The target is a winged helix-turn-helix domain-containing protein from Halobacteria; the sequence used here may be only one domain of it. The binder is a minibinder of 76 residues, built from four helices. Every structure and every binding outcome described below comes from a computer model, and none has been measured.

Target sequence: MTATQTDIHLSPTDEAILDEIDAHGRATTTLIARVIDKNEQHVRDRVKRLVEHGVLMTVAPHLYDRPEAARDYLPADEFDD

Starting binder sequence: SNMEEMVEEVSEINAHLLLIGHKKENIKKEVKKLSKKELEILLKQAKNQLKQTKDDKALRRITKRIIKIVEKRLAQ

Co-folded model of the target and the binder:
């Protein structure tokens, strides 16, 4: 009974949150809520659970990404001088 | 005023800056809206953020920009 997905049930909102981060990189709960058209407090509650179970990590307060995100979120050529 | 609410509001501003801070003008525009007390809180949060973050190059680069711009504004 140690199957990877049986420890947490992913809601449709959870899947939308993860899809947004997977597609566009790290995001704030405010941005995610706006993009997926859900209540911001509801998104904050779901993200909190996803972090507690190791599905997401906290990059900074209010900013989240996947734990294995080795990619450069903002490549150096996106920066101005 | 309510210090706890102000710290939370500034933390949301910090997170937003981390998304848009690859452009210095974006940081300058947002920072102009902040009171001196909010700038002091932001500076403290950004310095702690830099101390706690080792391997995220983009985060560290933007955080260094936030620190420099806020310090310059506080010196005015």
């Amino acid at each position: 009974m140690t199957a990877t997905q049986t420890d947490i049930h992913l809601s449709p909102t959870d899947e939308a949150i993860l899809d947004e981060i997977d597609a566009h990189g790290r995001a704030t709960t405010t941005l995610i809520a706006r993009v997926i058209d859900k209540n911001e407090q509801h998104v904050r509650d779901r993200v909190k659970r996803l972090v507690e179970h190791g599905v997401l990590m906290t990059v900074a307060p209010h900013l989240y990404d996947r734990p294995e995100a080795a990619r450069d979120y903002l490549p150096a050529d996106e920066f101005d001088d | 005023s309510n210090m706890e609410e102000m710290v939370e509001e500034v933390s949301e501003i910090n997170a937003h800056l981390l998304l848009i801070g690859h452009k210095k003008e974006n940081i300058k525009k947002e920072v102009k809206k902040l009171s001196k007390k909010e700038l002091e809180i932001l500076l403290k949060q950004a310095k702690n953020q830099l101390k706690q973050t080792k391997d995220d190059k983009a985060l560290r680069r933007i955080t260094k920009r936030i620190i420099k711009i806020v310090e310059k504004r506080l010196a005015q």

The site on the target has three neighboring parts. The first is a loop with Arg26, Ala27 and Thr28, leading into a helix with Thr30 and Leu31. The second is a pair of strands carrying Val59, Ala60 and Leu63, joined by a turn with Pro61 and His62. The third is the stretch near the end of the chain, from Tyr73 and Leu74 through Ala76 and Glu78 to Phe79, Asp80 and Asp81. It is a mixed surface: greasy patches, one histidine, one positive charge and a cluster of negative ones.

The starting binder meets the His62 turn with helix 1, the acidic tail with the loop after it and the start of helix 2, and Phe79 with helix 4. It is the first parent sequence; each mutant below is compared with the parent sequence of the moment.

The first mutant carries two edits, Glu8 to Leu and His22 to Leu. Together they likely make a much looser binder than the parent sequence. In the parent, Glu8 in helix 1 hydrogen-bonds to the target's His62, while His22, in the loop after that helix, lies against Leu74, Glu78 and Phe79 and pairs backbone to backbone with Asp80. The model finds no dependable placement for the mutant. Leucine cannot hydrogen-bond through its side chain, which may cost the His62 contact. The parent stays.

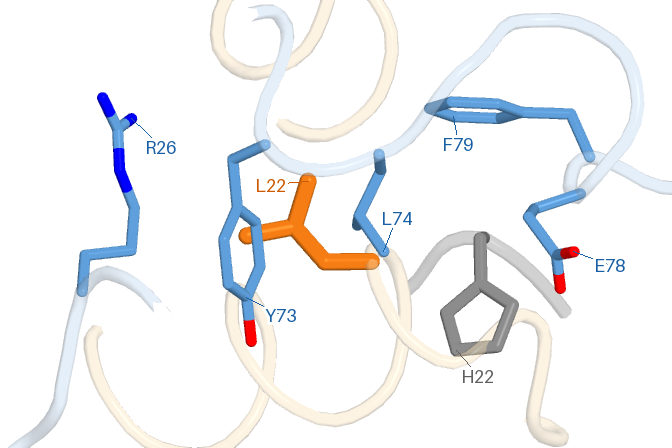
The edit His22 to Leu, with the old side chain in gray, the new one in orange and target residues including Leu74, Glu78 and Phe79 in blue, laid onto the earlier design's pose. The close-ups each come from a single predicted structure, whose polar contacts are dashed; the text counts only contacts that most of the models share.

The next mutant combines Ala15 to Asn, His22 to Ile and Arg61 to Ile. With these edits, the binder appears, in the model, to bind the target far less tightly. Ala15 is a small helix 1 residue resting on His62, and Arg61 in helix 4 lies along Phe79. No trustworthy pose emerges to show what replaces these contacts. Asparagine is bulkier than alanine, so crowding at His62 is one possible cause, but three edits share the result. The parent is kept.

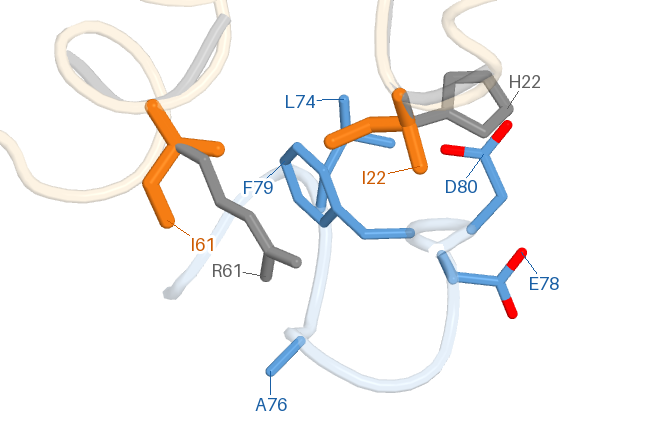
The edits His22 to Ile and Arg61 to Ile, laid onto the earlier design's pose near the target's Leu74, Glu78, Phe79 and Asp80.

Now come Glu8 to Asp and Arg65 to Ile. With both in place, the target is predicted to be engaged much worse than by the parent sequence. Asp8 keeps the hydrogen bond to His62. Arg65, in helix 4, had packed on Phe79, formed a salt bridge with Asp80 and hydrogen-bonded to that residue's backbone; Ile65 holds no steady contact. His22 also loses Leu74 and its backbone pairing with Asp80, and Lys23 leaves Asp80, although Glu12 gains a salt bridge with the target's Arg44. An uncharged isoleucine cannot answer Asp80, a likely part of the loss. The parent is unchanged.

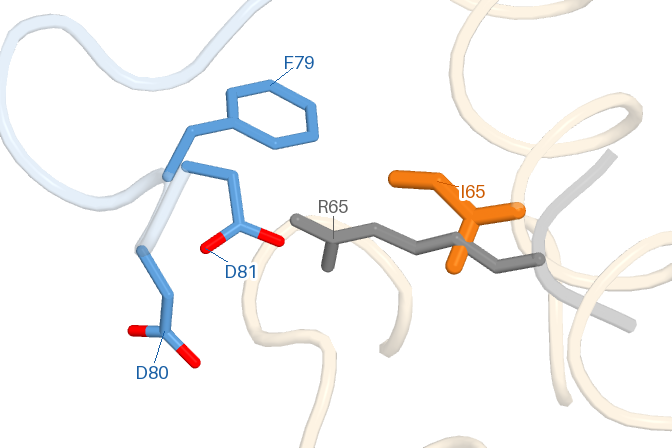
The edit Arg65 to Ile beside the target's Phe79, Asp80 and Asp81.

Two aromatic edits follow, Leu19 to Trp and His22 to Tyr. The predicted result for this pair is that binding deteriorates badly. Leu19, near the end of helix 1, had nestled against Arg26, Thr28 and Leu63; Trp19 touches Leu31 instead. Tyr22 turns to Arg26, with a hydrogen bond, and to Tyr73, leaving the acidic tail. The whole binder shifts, and Lys23 and Lys24 lose their contacts with Asp80 and their hydrogen bond to Asp81. The larger side chains may simply not fit the original arrangement. The parent remains.

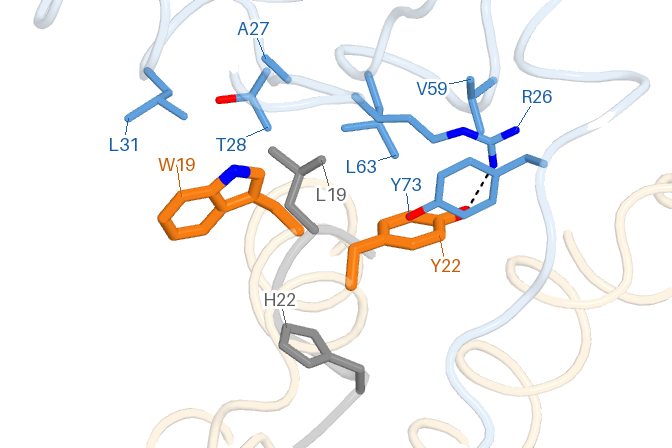
The edits His22 to Tyr and Leu19 to Trp, with the old binder laid onto the new pose, near the target's Arg26, Leu31, Leu63 and Tyr73.

The following mutant has Leu19 to Arg, Lys24 to Glu and Leu59 to Lys. Predicted binding to the target after these edits is, tentatively, much reduced. Lys24, at the start of helix 2, contacts Asp81 and uses its side chain to hydrogen-bond to that residue's backbone, while its own backbone bonds to Asp80. Leu59 in helix 4 covers Val59 of the target. The mutant has no reliable pose. Glu24 would bring a negative charge to an already negative tail, and Arg19 would sit near Arg26, so repulsion is a reasonable inference. None of the edits is kept.

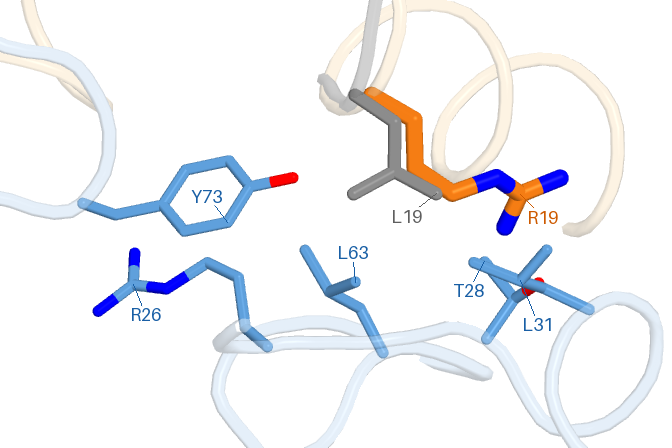
The edit Leu19 to Arg, laid onto the earlier design's pose near the target's Arg26, Thr28 and Leu63.

Leu19 to His, Lys24 to His and Arg65 to Leu are tried next. They likely make the binder much looser than the parent sequence. Again the model cannot settle the complex, so the new contacts are unknown. Leu65 has no charge with which to keep the salt bridge to Asp80, which may contribute; the shares of the two histidines cannot be separated. The parent stands.

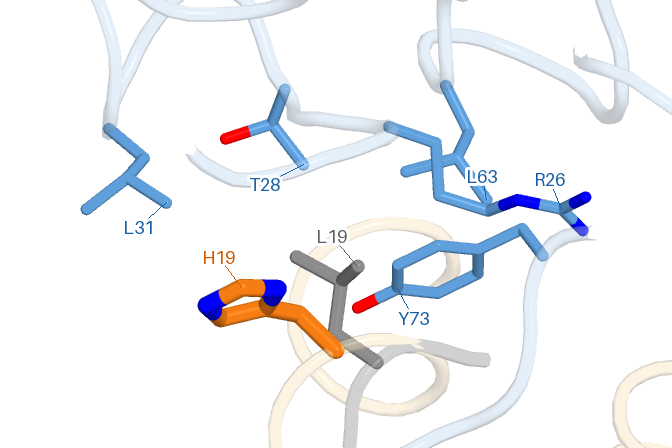
The edit Leu19 to His near the target's Arg26, Thr28 and Leu63.

Another mutant joins Glu12 to Phe, Ala15 to Ser and Arg61 to Leu. With them, the binder appears to bind the target far less tightly, by the model's estimate. Phe12 still leans on His62, as Glu12 did, and Leu61 still covers Phe79. Ser15, however, only grazes the turn around His62. Elsewhere His22 loses Leu74, and Ala58 in helix 4 loses Phe79. These modest losses do not fully explain so large a drop. The parent is retained.

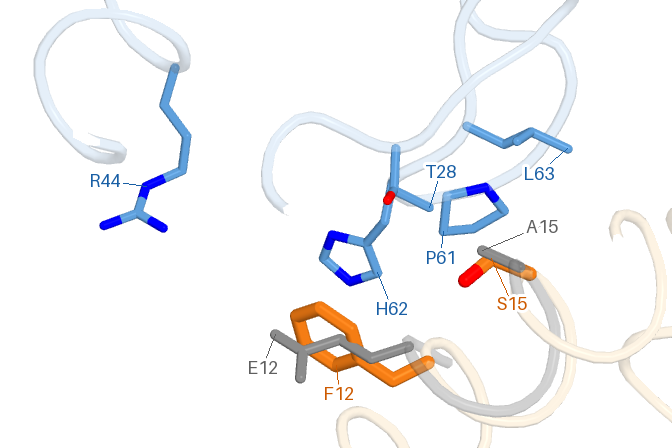
The edits Ala15 to Ser and Glu12 to Phe around the target's Pro61, His62 and Leu63.

Lys23 to Glu, Ala58 to Arg and Arg61 to Gln come together next. With these in place, the target is expected to be engaged much worse than by the parent sequence. Lys23, in the loop, sits against Asp80, and Ala58 and Arg61 both rest on Phe79. The mutant's pose is too uncertain to read. Glu23 would set like charges face to face at Asp80, a plausible cost among three edits. The parent carries on.

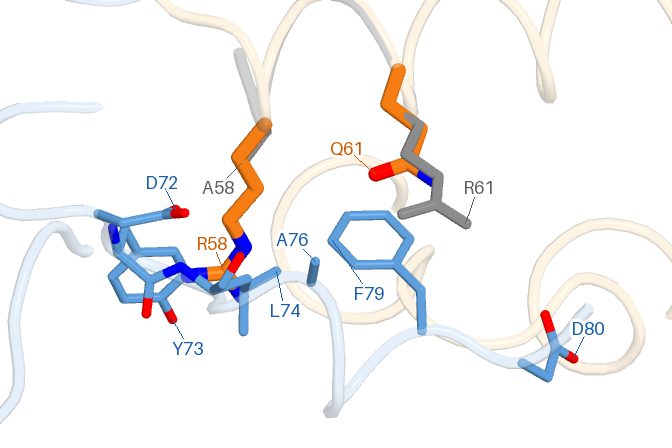
The edits Arg61 to Gln and Ala58 to Arg, laid onto the earlier design's pose near the target's Tyr73, Phe79 and Asp80.

Glu5 to Lys and Thr63 to Ile change helix 1 and helix 4 away from the contact surface. The predicted outcome for this mutant is that binding deteriorates sharply. Neither position has a steady target contact before or after the edit, so the contacts offer no explanation. The parent is not replaced.

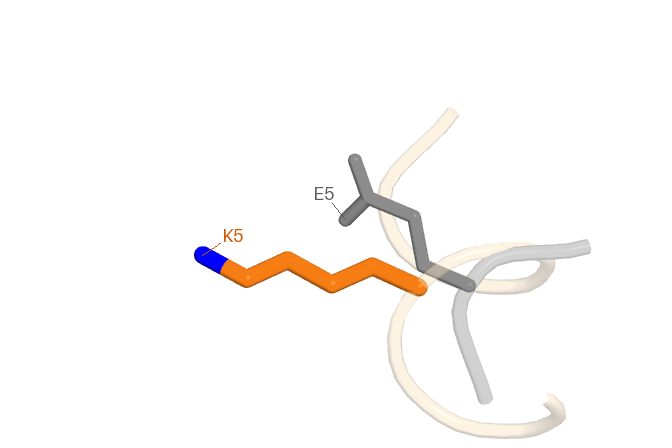
The edit Glu5 to Lys, with no target residue close enough to be drawn.

The next set is Ser11 to Gly, Leu19 to Ile and His22 to Arg. Predicted binding after these edits is, tentatively, reduced, plainly but less severely than in the cases above. Ser11 in helix 1 had hydrogen-bonded to His62; Gly11 merely skims the turn. Ile19 trades Arg26 and Thr28 for Ala27 and keeps Leu63. Arg22 keeps Glu78, Phe79 and the backbone pairing with Asp80 but loses Leu74. Glycine has no side chain to offer His62, which may explain part of the loss. The parent holds its place.

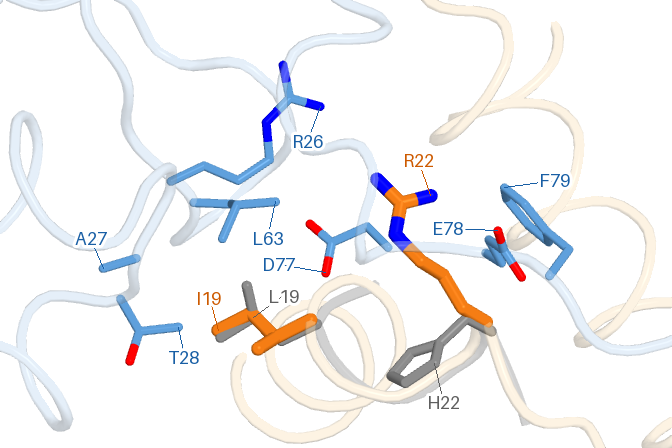
The edits His22 to Arg and Leu19 to Ile near the target's Ala27, Leu63, Glu78 and Phe79.

Glu12 to Gly and Ala58 to Leu form the next pair. The two edits likely make a much looser binder than the parent sequence. Glu12 had packed on His62 and Ala58 on Phe79, but no clear pose shows what becomes of either. Gly12 gives up the side chain that covered His62, and Leu58 adds bulk at Phe79; either could matter. Both edits are dropped.

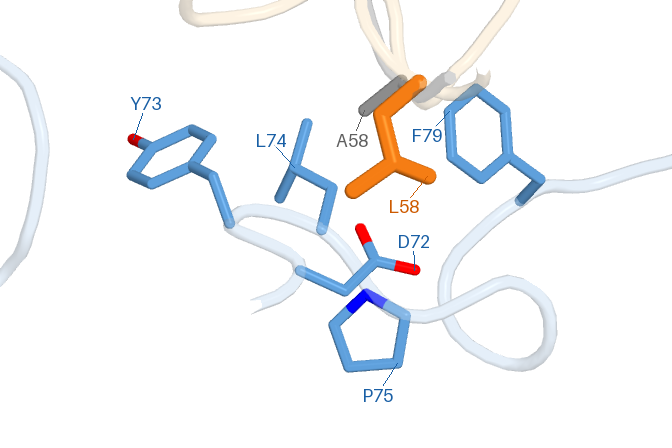
The edit Ala58 to Leu, laid onto the earlier design's pose near the target's Tyr73, Leu74 and Phe79.

Ser11 to Glu, Leu19 to Ile and Gln49 to Asp are now made together. With them, the binder appears in the model to bind the target more tightly, by a plain margin. Glu11 keeps the hydrogen bond to His62 and also covers Pro61. Ile19 makes the same exchange as before, gaining Ala27 and keeping Leu63. Asp49, in helix 3, stays at the fringe near Ala60 and Pro61. Glu8 now packs on His62, and Glu12 adds a hydrogen bond to it. Glutamate's greater length than serine's may account for the added Pro61 contact. All three edits are carried forward in a new parent sequence.

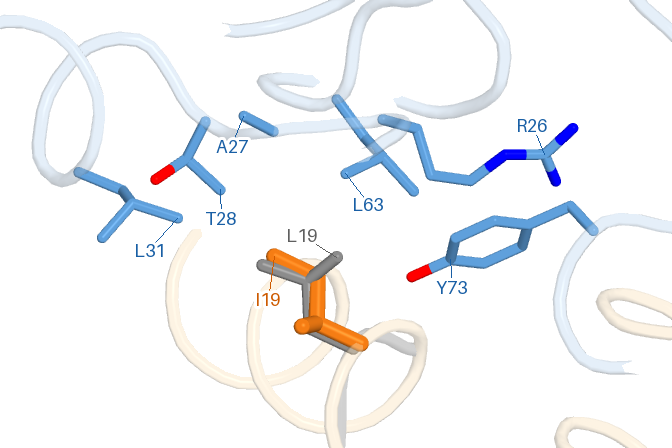
The edit Leu19 to Ile near the target's Arg26, Ala27, Thr28 and Leu63.

From this new parent, Glu8 is changed to Asp and Glu11 to Leu. With both in place, the target is predicted to be engaged better than by the parent sequence, again plainly. Asp8 hydrogen-bonds to His62, where Glu8 had only packed. Leu11 gives up its predecessor's hydrogen bond to His62 but stays on Pro61, which Gln45 of helix 3 now joins. Lys24 loses its packing on Asp81. A greasy leucine suits a greasy proline, a likely but unisolated benefit. Both edits enter the parent.

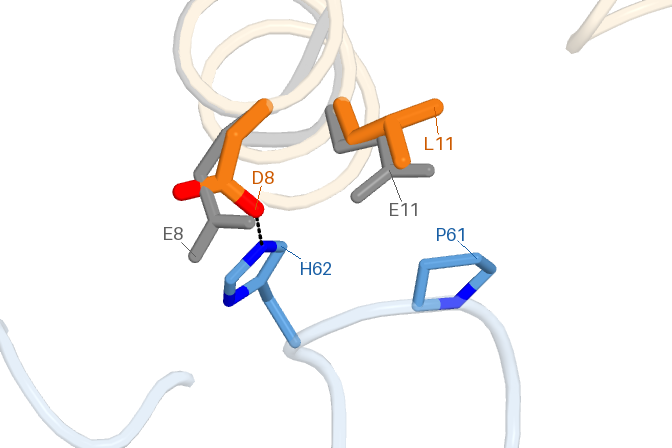
The edits Glu11 to Leu and Glu8 to Asp beside the target's Pro61 and His62.

Ala15 to Asp, Leu59 to Trp and Arg61 to Trp are then added. The predicted result is that binding deteriorates by a large margin. These positions serve His62, Val59 and Phe79 in turn, and the model places none of the replacements with confidence. Two tryptophans add much bulk to helix 4, so crowding may be involved. The parent is left as it was.

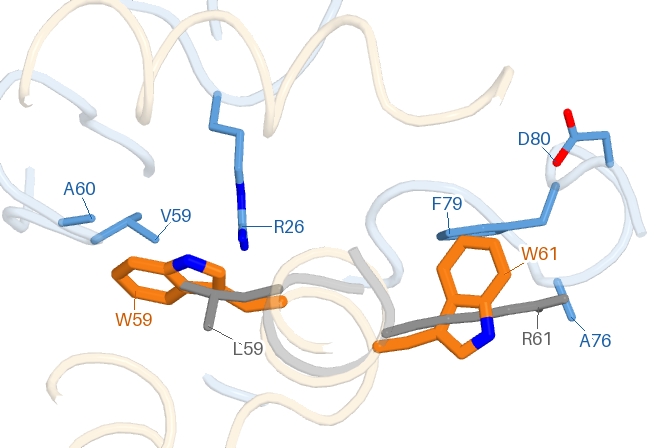
The edits Arg61 to Trp and Leu59 to Trp, laid onto the earlier design's pose near the target's Val59, Phe79 and Asp80.

Another mutant has Leu11 to Ile, Leu18 to Ile and Arg65 to Leu. Predicted binding after the edits is, tentatively, far weaker. Leu11 had covered Pro61, and Leu18, also in helix 1, had covered Leu63. With no firm pose, the two isoleucines cannot be judged separately, but Leu65 again lacks the charge to pair with Asp80. The parent persists.

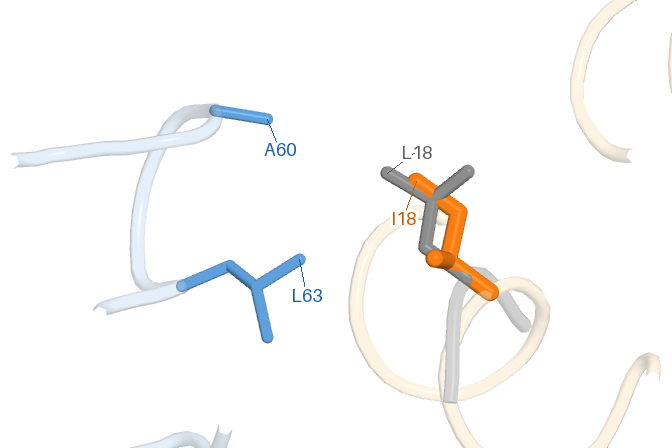
The edit Leu18 to Ile, laid onto the earlier design's pose near the target's Ala60 and Leu63.

Leu18 to Asp is paired with Asp56 to Asn. The pair likely makes the binder much looser than the parent sequence. Asp56, in the loop before helix 4, forms a salt bridge with Arg26, and the mutant's pose is not dependable. Asp18 would put a charge against greasy Leu63, and neutral Asn56 cannot form a salt bridge, so both edits are plausible contributors. Neither is adopted.

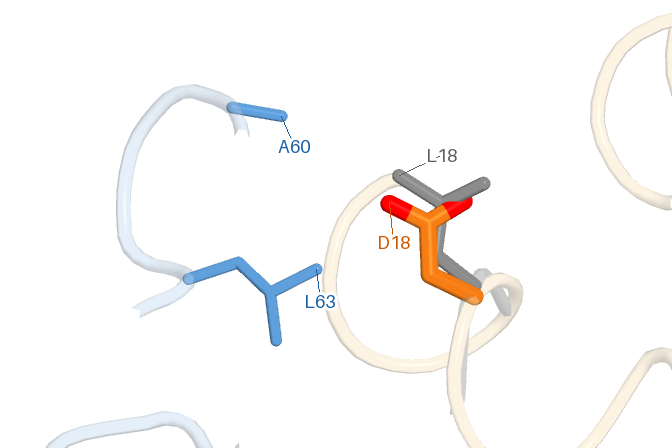
The edit Leu18 to Asp, laid onto the earlier design's pose near the target's Ala60 and Leu63.

The overall best is therefore the parent carrying Glu8 to Asp, Ser11 to Leu, Leu19 to Ile and Gln49 to Asp. It is predicted to bind far better than the starting binder, through an interface the model places with confidence.

Final binder sequence: SNMEEMVDEVLEINAHLLIIGHKKENIKKEVKKLSKKELEILLKQAKNDLKQTKDDKALRRITKRIIKIVEKRLAQ

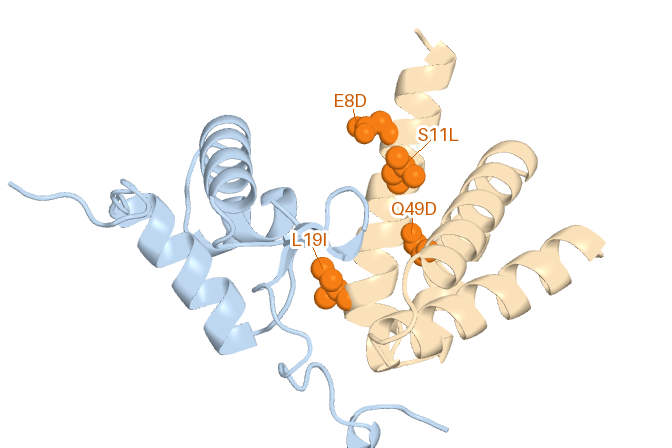
The whole final complex, with the target in pale blue, the binder in pale orange and the side chains that differ from the start as orange spheres.

What does this target want from a binder? At the His62 turn, the predictions favor a short acid at position 8, glutamate at 12, small alanine at 15 and a side chain at 11 that covers Pro61; leucine serves there in the best design. Along the greasy strands, they favor leucine at 18 and 59 and isoleucine at 19, where tryptophan, arginine and histidine all appear in weaker mutants. Asp56 offers Arg26 an opposite charge.

At the acidic tail, the predictions favor histidine at 22, lysine at 23 and 24, and arginine at 65, whose uncharged replacements all accompany large losses. Alanine at 58 and arginine at 61 are best left alone beside Tyr73 and Phe79. The things to avoid are negative charge facing Asp80 and Asp81, charge against Leu63, and extra bulk where alanine fits. Because every mutant combines edits, these are leanings, not proof about any single position, and the loss seen with Glu5 and Thr63 warns that residues off the interface may matter too.